The target is a pyridoxamine 5'-phosphate oxidase N-terminal domain-containing protein from Actinomycetes.

Target sequence: MSTTESTVSEVEAAVRGTLAAHKSMYLATSGGDGPWVGGVYFAEVDTFTLVLVLEDSGRTLAAVRENPVVALVVSTGSPAQPFLQARAVAEVVDGEWDARVRERLVAKVPEAAPFLAYPIRAVRLSVTSWRITDLPNGWLPGRELTPTA

Starting minibinder: SNAEVNAKIIEGFEKVSEIAADAFTKLLAAIKAKNLKEAKDLLDDYIDDSDDLLDDLRDDELADNPLFKAAVDAFEKLFKGGRKYARQLIKKLQ

This is the structural model for those sequences.
Amino acid sequence: MSTTESTVSEVEAAVRGTLAAHKSMYLATSGGDGPWVGGVYFAEVDTFTLVLVLEDSGRTLAAVRENPVVALVVSTGSPAQPFLQARAVAEVVDGEWDARVRERLVAKVPEAAPFLAYPIRAVRLSVTSWRITDLPNGWLPGRELTPTA
Amino acid sequence: SNAEVNAKIIEGFEKVSEIAADAFTKLLAAIKAKNLKEAKDLLDDYIDDSDDLLDDLRDDELADNPLFKAAVDAFEKLFKGGRKYARQLIKKLQ
């Protein structure tokens, strides 16, 4: 068993564990009037697919529609805990994916359910790369994880 | 004081979130099990719990403070959304 395969599996497990430990993230957009960042509830569908909802008339959704390339951070706010940085592509979804986003989000973050009765759009993020920084594991600079082609 | 008002608003929001988390965790399980009666009972529980919290907050000594009142009105809006969404979930089961 090669050390490289074990290392990638270890990094992916850490990314998945960090995602599972958080209900919200910071999402940065660059459409419209320049950079904007806000907190959002999210759920992971898999290691590289995140789902969330955005207010239909909100600045974040408007920015995503102008420029779907986004960045995000998953963190407690303390460098003593593992944290994630990523770039992703955002897509407003409908049909079966709209239902899937809503179901998955409420399953992970049931306190988000009341928001779904108001004008919101379901959004899917396709993560193009992760970086995980984990000081106890000696991952500084962080370890990179990208989807398999 | 402003510090006291802020602390009670934060506590109220935490209770709103806890009530929703409990209700929707159980409701999703009941819907997965296709237990329509339990799902309807859980909705009734959510309505009761949310009404009880709103009553408590509106009887609080700070009920007439403008910031506190605005926060409680926002909590009520969230509860109305939760009830609407719960009814939508139950309707899909029927």

Every structure here is a prediction, and every effect comes from comparing computed interfaces rather than from measurement.

## Mutant 1: A33E

The starting design is our first template, the best design so far, to which edits are made. Its Ala33, in helix 1, has no steady contact with the target. The A33E mutant is predicted to bind much as the template does. The glutamate finds no partner either, which probably explains why the added charge matters so little. We keep Ala33.

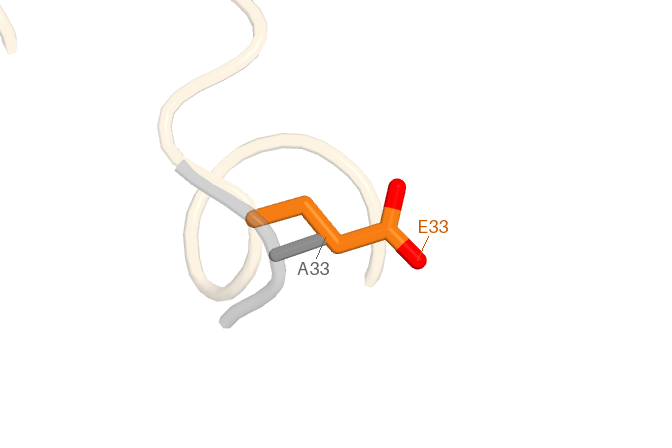
The A33E site, with the old side chain gray and the new one orange; target residues, blue in other close-ups, are too distant to appear. The close-ups each come from a single predicted structure, whose polar contacts are dashed; only those that persist from model to model count as bonds in the text.

## Mutant 2: L78F

Leu78, in binder helix 3, rests against the target's Phe115. Placed in the template, L78F leaves predicted binding about where it was. The ring reaches both Phe115 and Pro114 of the target, but binder Ala20 loses touch with that proline, so gain and loss may cancel. Leu78 stays.

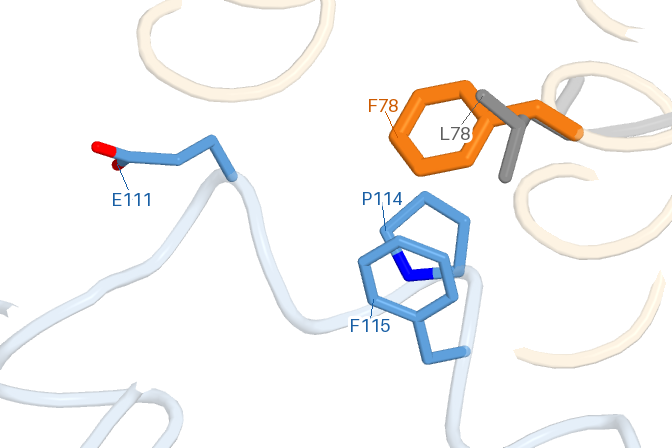
L78F beside target Glu111, Pro114 and Phe115.

## Mutant 3: K84R

This edit exchanges one positive residue for another in helix 3, where Lys84 lies against target Ala117. With K84R, the modelled interaction is essentially undisturbed. Arginine makes the same contact, suggesting that either long side chain can cover the small alanine. The template retains Lys84.

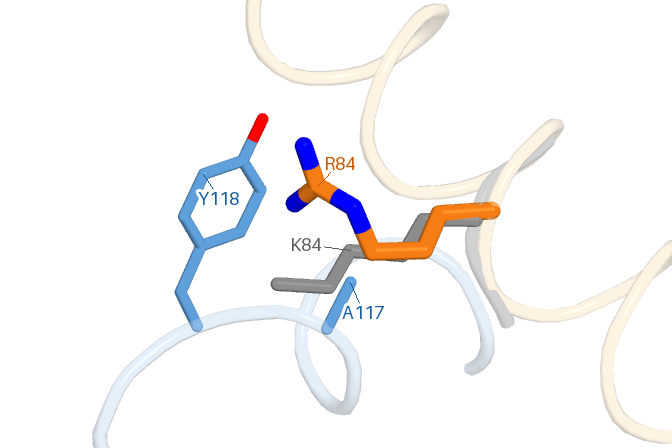
K84R with target Ala117 and Tyr118.

## Mutant 4: S17K

Ser17, in binder helix 1, only grazes the target's Glu111. The S17K mutant is expected to bind more avidly than the template. Lysine is long enough to lie against Glu111, and its positive charge plausibly suits that acidic neighbour, although no salt bridge is established. Lys17 joins the template.

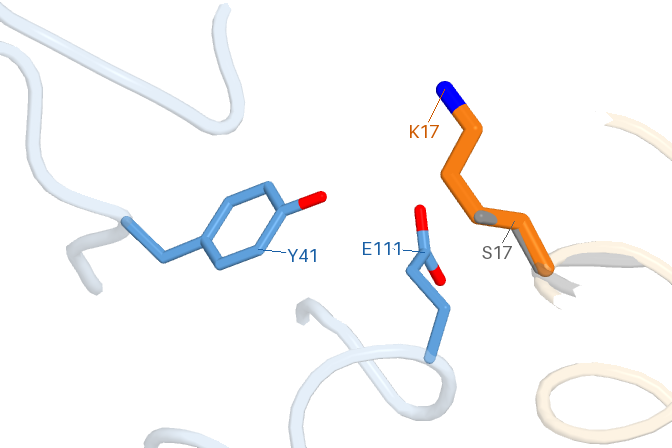
S17K near target Tyr41 and Glu111.

## Mutant 5: Y85F

Tyr85, in binder helix 3, touches target Ala113 and Leu116, and this edit removes only its hydroxyl. In the template, Y85F causes a large unfavorable shift in predicted binding. Phenylalanine keeps both contacts and adds target Val106, so lost packing does not explain the result. The hydroxyl may help position the ring or suit a partly polar setting. We keep Tyr85.

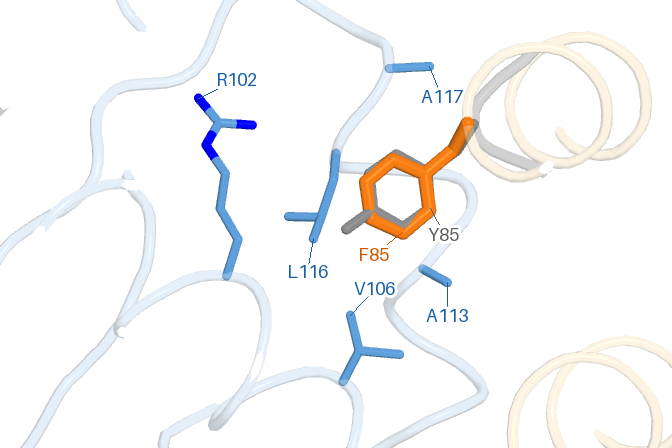
Y85F among target Arg102, Val106, Ala113, Leu116 and Ala117.

## Mutant 6: K77R

Lys77, also in helix 3, leans on the target's Tyr118 and shares a backbone hydrogen bond with it. After K77R, the computed interaction is about as strong as before. Arginine retains the hydrogen bond but gives up the packing, which suggests that lysine's side-chain contact contributes little. The edit is not carried forward.

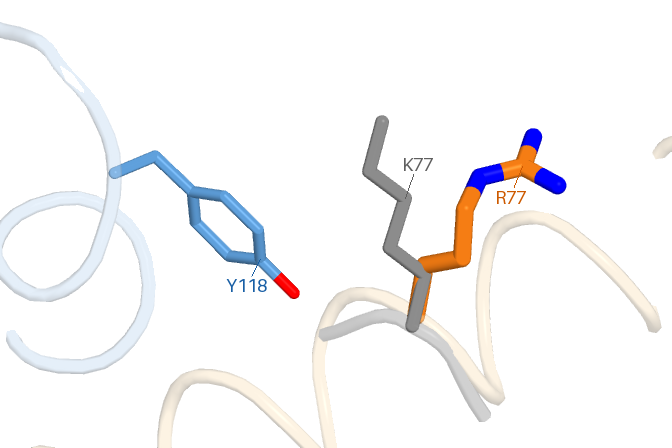
K77R next to target Tyr118.

## Mutant 7: L78R

Here a charged residue replaces the binder leucine that meets target Phe115. The L78R mutant is predicted to bind less avidly than the template. Arginine contacts target Pro114 instead of Phe115, and binder Phe24 also picks up that proline, while binder Gly81 loses its backbone hydrogen bond to target Tyr118. A charge is probably a poor partner for this nonpolar patch and may unsettle the nearby fit. Leu78 remains.

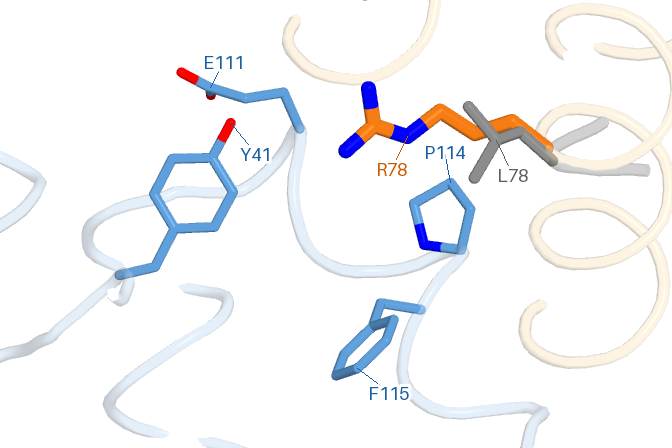
L78R with target Tyr41, Glu111, Pro114 and Phe115.

## Mutant 8: K77W

A large aromatic residue now replaces Lys77, the binder's neighbour of target Tyr118. Introduced into the template, K77W shifts predicted binding favorably. Tryptophan preserves both the packing and the backbone hydrogen bond with Tyr118, and it also reaches target Phe115. Its broad ring probably helps by burying surface across these aromatic residues. The template now carries Lys17 and Trp77.

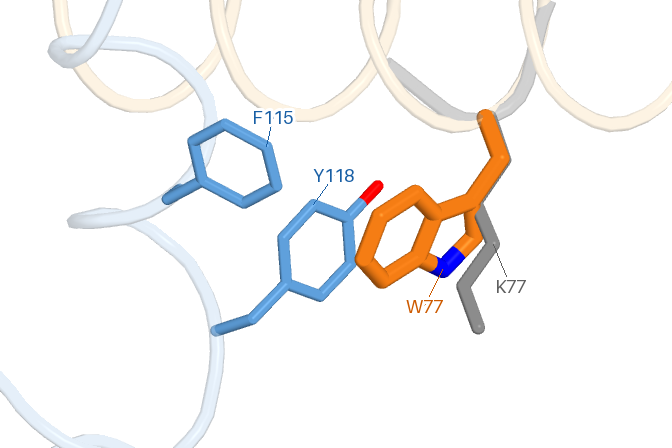
K77W beside target Phe115 and Tyr118.

## Mutant 9: W77I

Binder Trp77, which spans target Phe115 and Tyr118, becomes a smaller, branched hydrophobic residue. Due to W77I, the modelled interaction is undermined. Isoleucine maintains the packing and hydrogen bond with Tyr118 but misses Phe115. Hydrophobicity alone seems insufficient here without the reach of the larger ring. We keep Trp77.

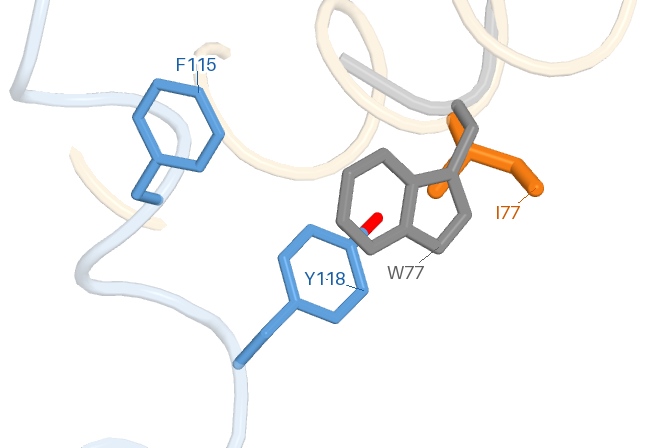
W77I with target Phe115 and Tyr118.

## Mutant 10: A20N and W77D

Ala20, in binder helix 1, sits against target Glu111 and Pro114, while Trp77 covers target Phe115 and Tyr118. The mutant with A20N and W77D is expected to bind far less avidly than the template.

Asn20 keeps alanine's contacts, but Asp77 retains only the backbone hydrogen bond. Binder Phe24 and Leu78 gain contact with target Pro114. Trading aromatic packing for a short, charged side chain is a likely cause, though we cannot separate the effects of the two edits. Neither is kept.

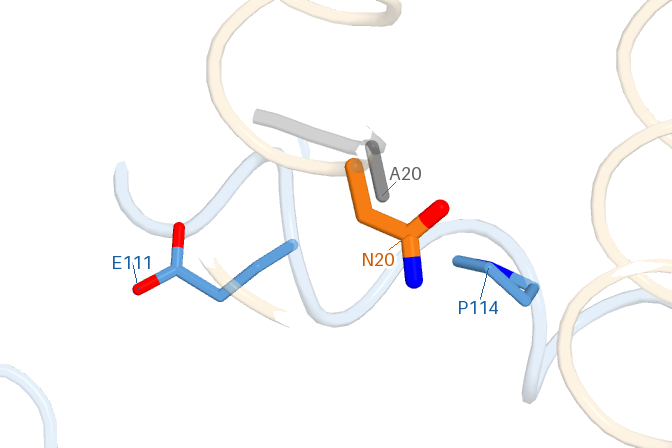
A20N beside target Glu111 and Pro114.

## Mutant 11: L78K and K80H

Both edits fall in helix 3, where Leu78 contacts target Phe115 and Lys80 merely brushes target Tyr118. Together in the template, L78K and K80H shift predicted binding sharply for the worse.

His80 stays marginal, and Lys78 leaves Phe115 and only skims target Pro114. Binder Trp77 loses Phe115 as well. The resemblance to L78R suggests that positive charge at position 78 is costly, but K80H may share the blame. The template is unchanged.

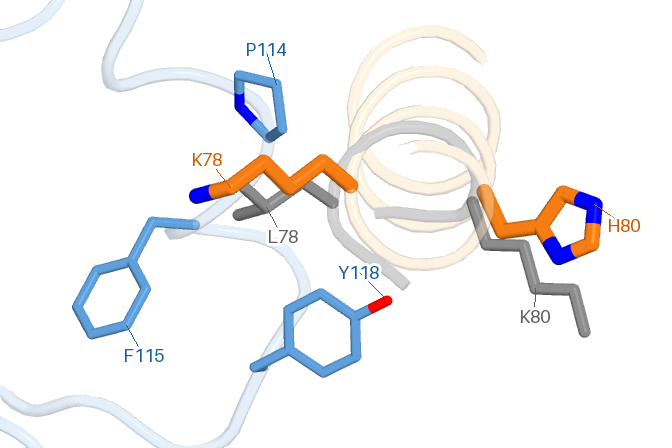
L78K and K80H with target Pro114, Phe115 and Tyr118.

## Mutant 12: Y85W

This edit enlarges the ring of binder Tyr85, which lies against target Ala113 and Leu116. With Y85W, the computed interaction is severely weakened. Like phenylalanine, tryptophan holds those contacts and adds target Val106, so again the contacts offer no clear explanation. Both replacements lack the hydroxyl, which hints that the site needs tyrosine's particular shape and polarity. Tyr85 stays.

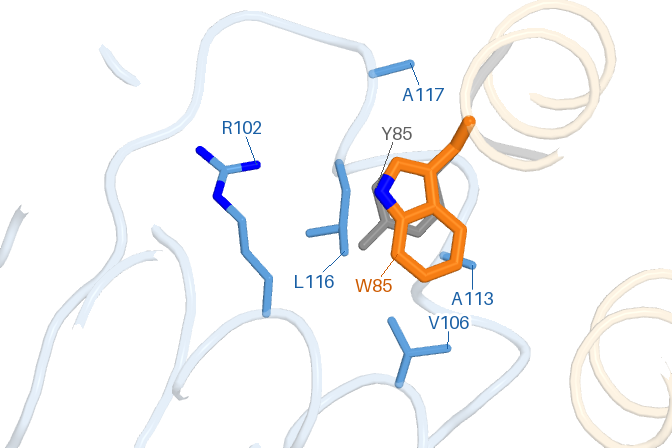
Y85W among target Arg102, Val106, Ala113, Leu116 and Ala117.

## Mutant 13: I10Q and Q88F

Neither Ile10 in binder helix 1 nor Gln88 in helix 3 touches the target consistently. The mutant with I10Q and Q88F is predicted to bind more avidly than the template. The new residues make no lasting target contact either, leaving the gain unexplained. An indirect effect on the binder's helices is possible, and neither edit can be credited alone. Both enter the template.

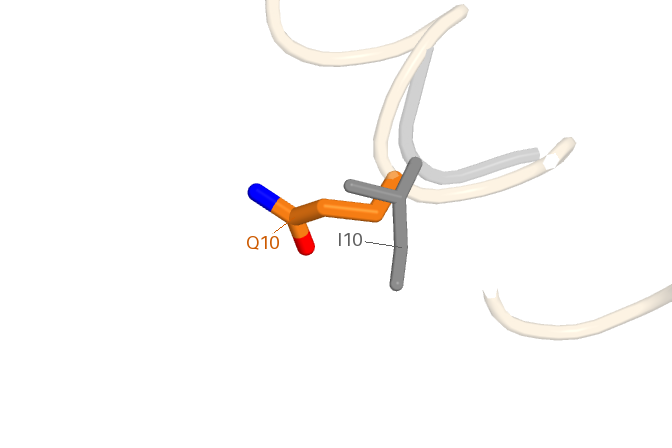
The I10Q site, with no target residue near enough to be drawn.

## Mutant 14: K17A and W77R

Binder Lys17 lies along target Glu111, and Trp77 engages target Phe115 and Tyr118. Placed in the template, K17A and W77R produce a large unfavorable shift in predicted binding. Ala17 scarcely reaches Glu111, and Arg77 keeps just the backbone hydrogen bond to Tyr118. Each edit removes packing that accompanied an earlier gain, so both probably contribute, in unknown shares. We retain Lys17 and Trp77.

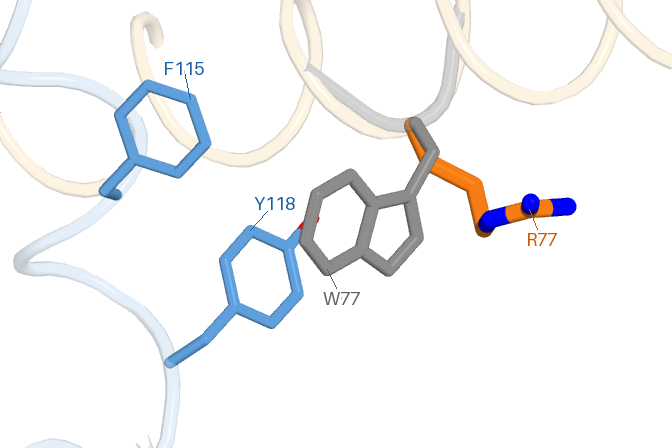
W77R near target Phe115 and Tyr118.

## Mutant 15: G81P

Gly81, within binder helix 3, forms a backbone hydrogen bond with target Tyr118. Due to G81P, the predicted interaction is greatly undermined. The mutant cannot be placed reliably on the target, so there are no new contacts to interpret. Proline lacks the amide hydrogen that a helix uses and adds bulk, so it may distort the helix or block its close approach. Gly81 stays.

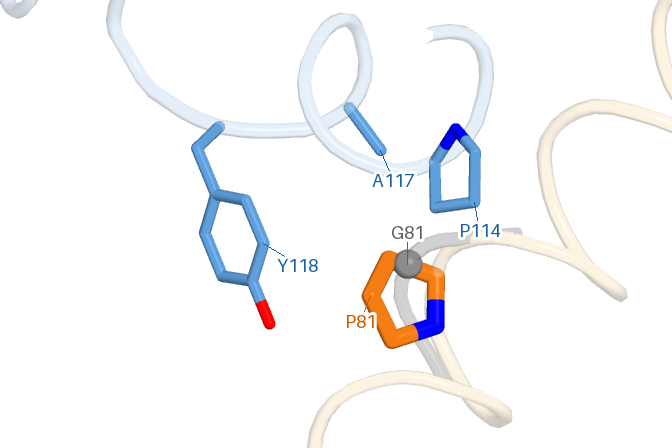
G81P with target Pro114, Ala117 and Tyr118.

## What the target wants from a binder

The best design carries I10Q, S17K, K77W and Q88F. It is predicted to bind far better than the starting design, and its interface is modelled with confidence.

Final sequence: SNAEVNAKIQEGFEKVKEIAADAFTKLLAAIKAKNLKEAKDLLDDYIDDSDDLLDDLRDDELADNPLFKAAVDAFEWLFKGGRKYARFLIKKLQ

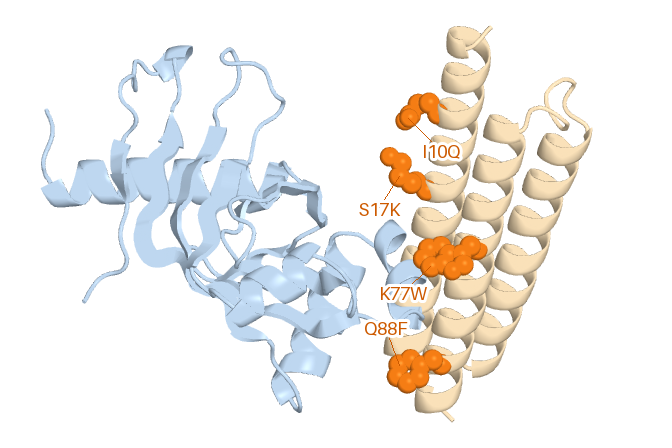
The final complex, with the target pale blue, the binder pale orange and the side chains changed from the start as orange spheres.

The predictions favor a binder that lays two helices over the target's largely helical, largely nonpolar stretch from Val106 to Tyr118. On binder helix 1, they prefer the long, positive Lys17 to serine beside target Glu111. The small Ala20 and Ala21 also meet that glutamate, while Phe24 covers target Pro110 and Ala113, and Leu28 meets target Val106. None of these four is varied alone, so their preferences remain open.

On helix 3, the predictions favor a broad aromatic residue, tryptophan, at position 77 to span target Phe115 and Tyr118, and a hydrophobic leucine or phenylalanine at 78. They support glycine at 81 and accept lysine or arginine at 84. At 85, against target Leu116, they strongly prefer tyrosine. Binder Gln10 and Phe88 are favored as a pair, for reasons the contacts do not reveal.

The same predictions argue against smaller or charged replacements for Trp77, positive charge at 78, proline at 81, and even the seemingly conservative phenylalanine or tryptophan at 85.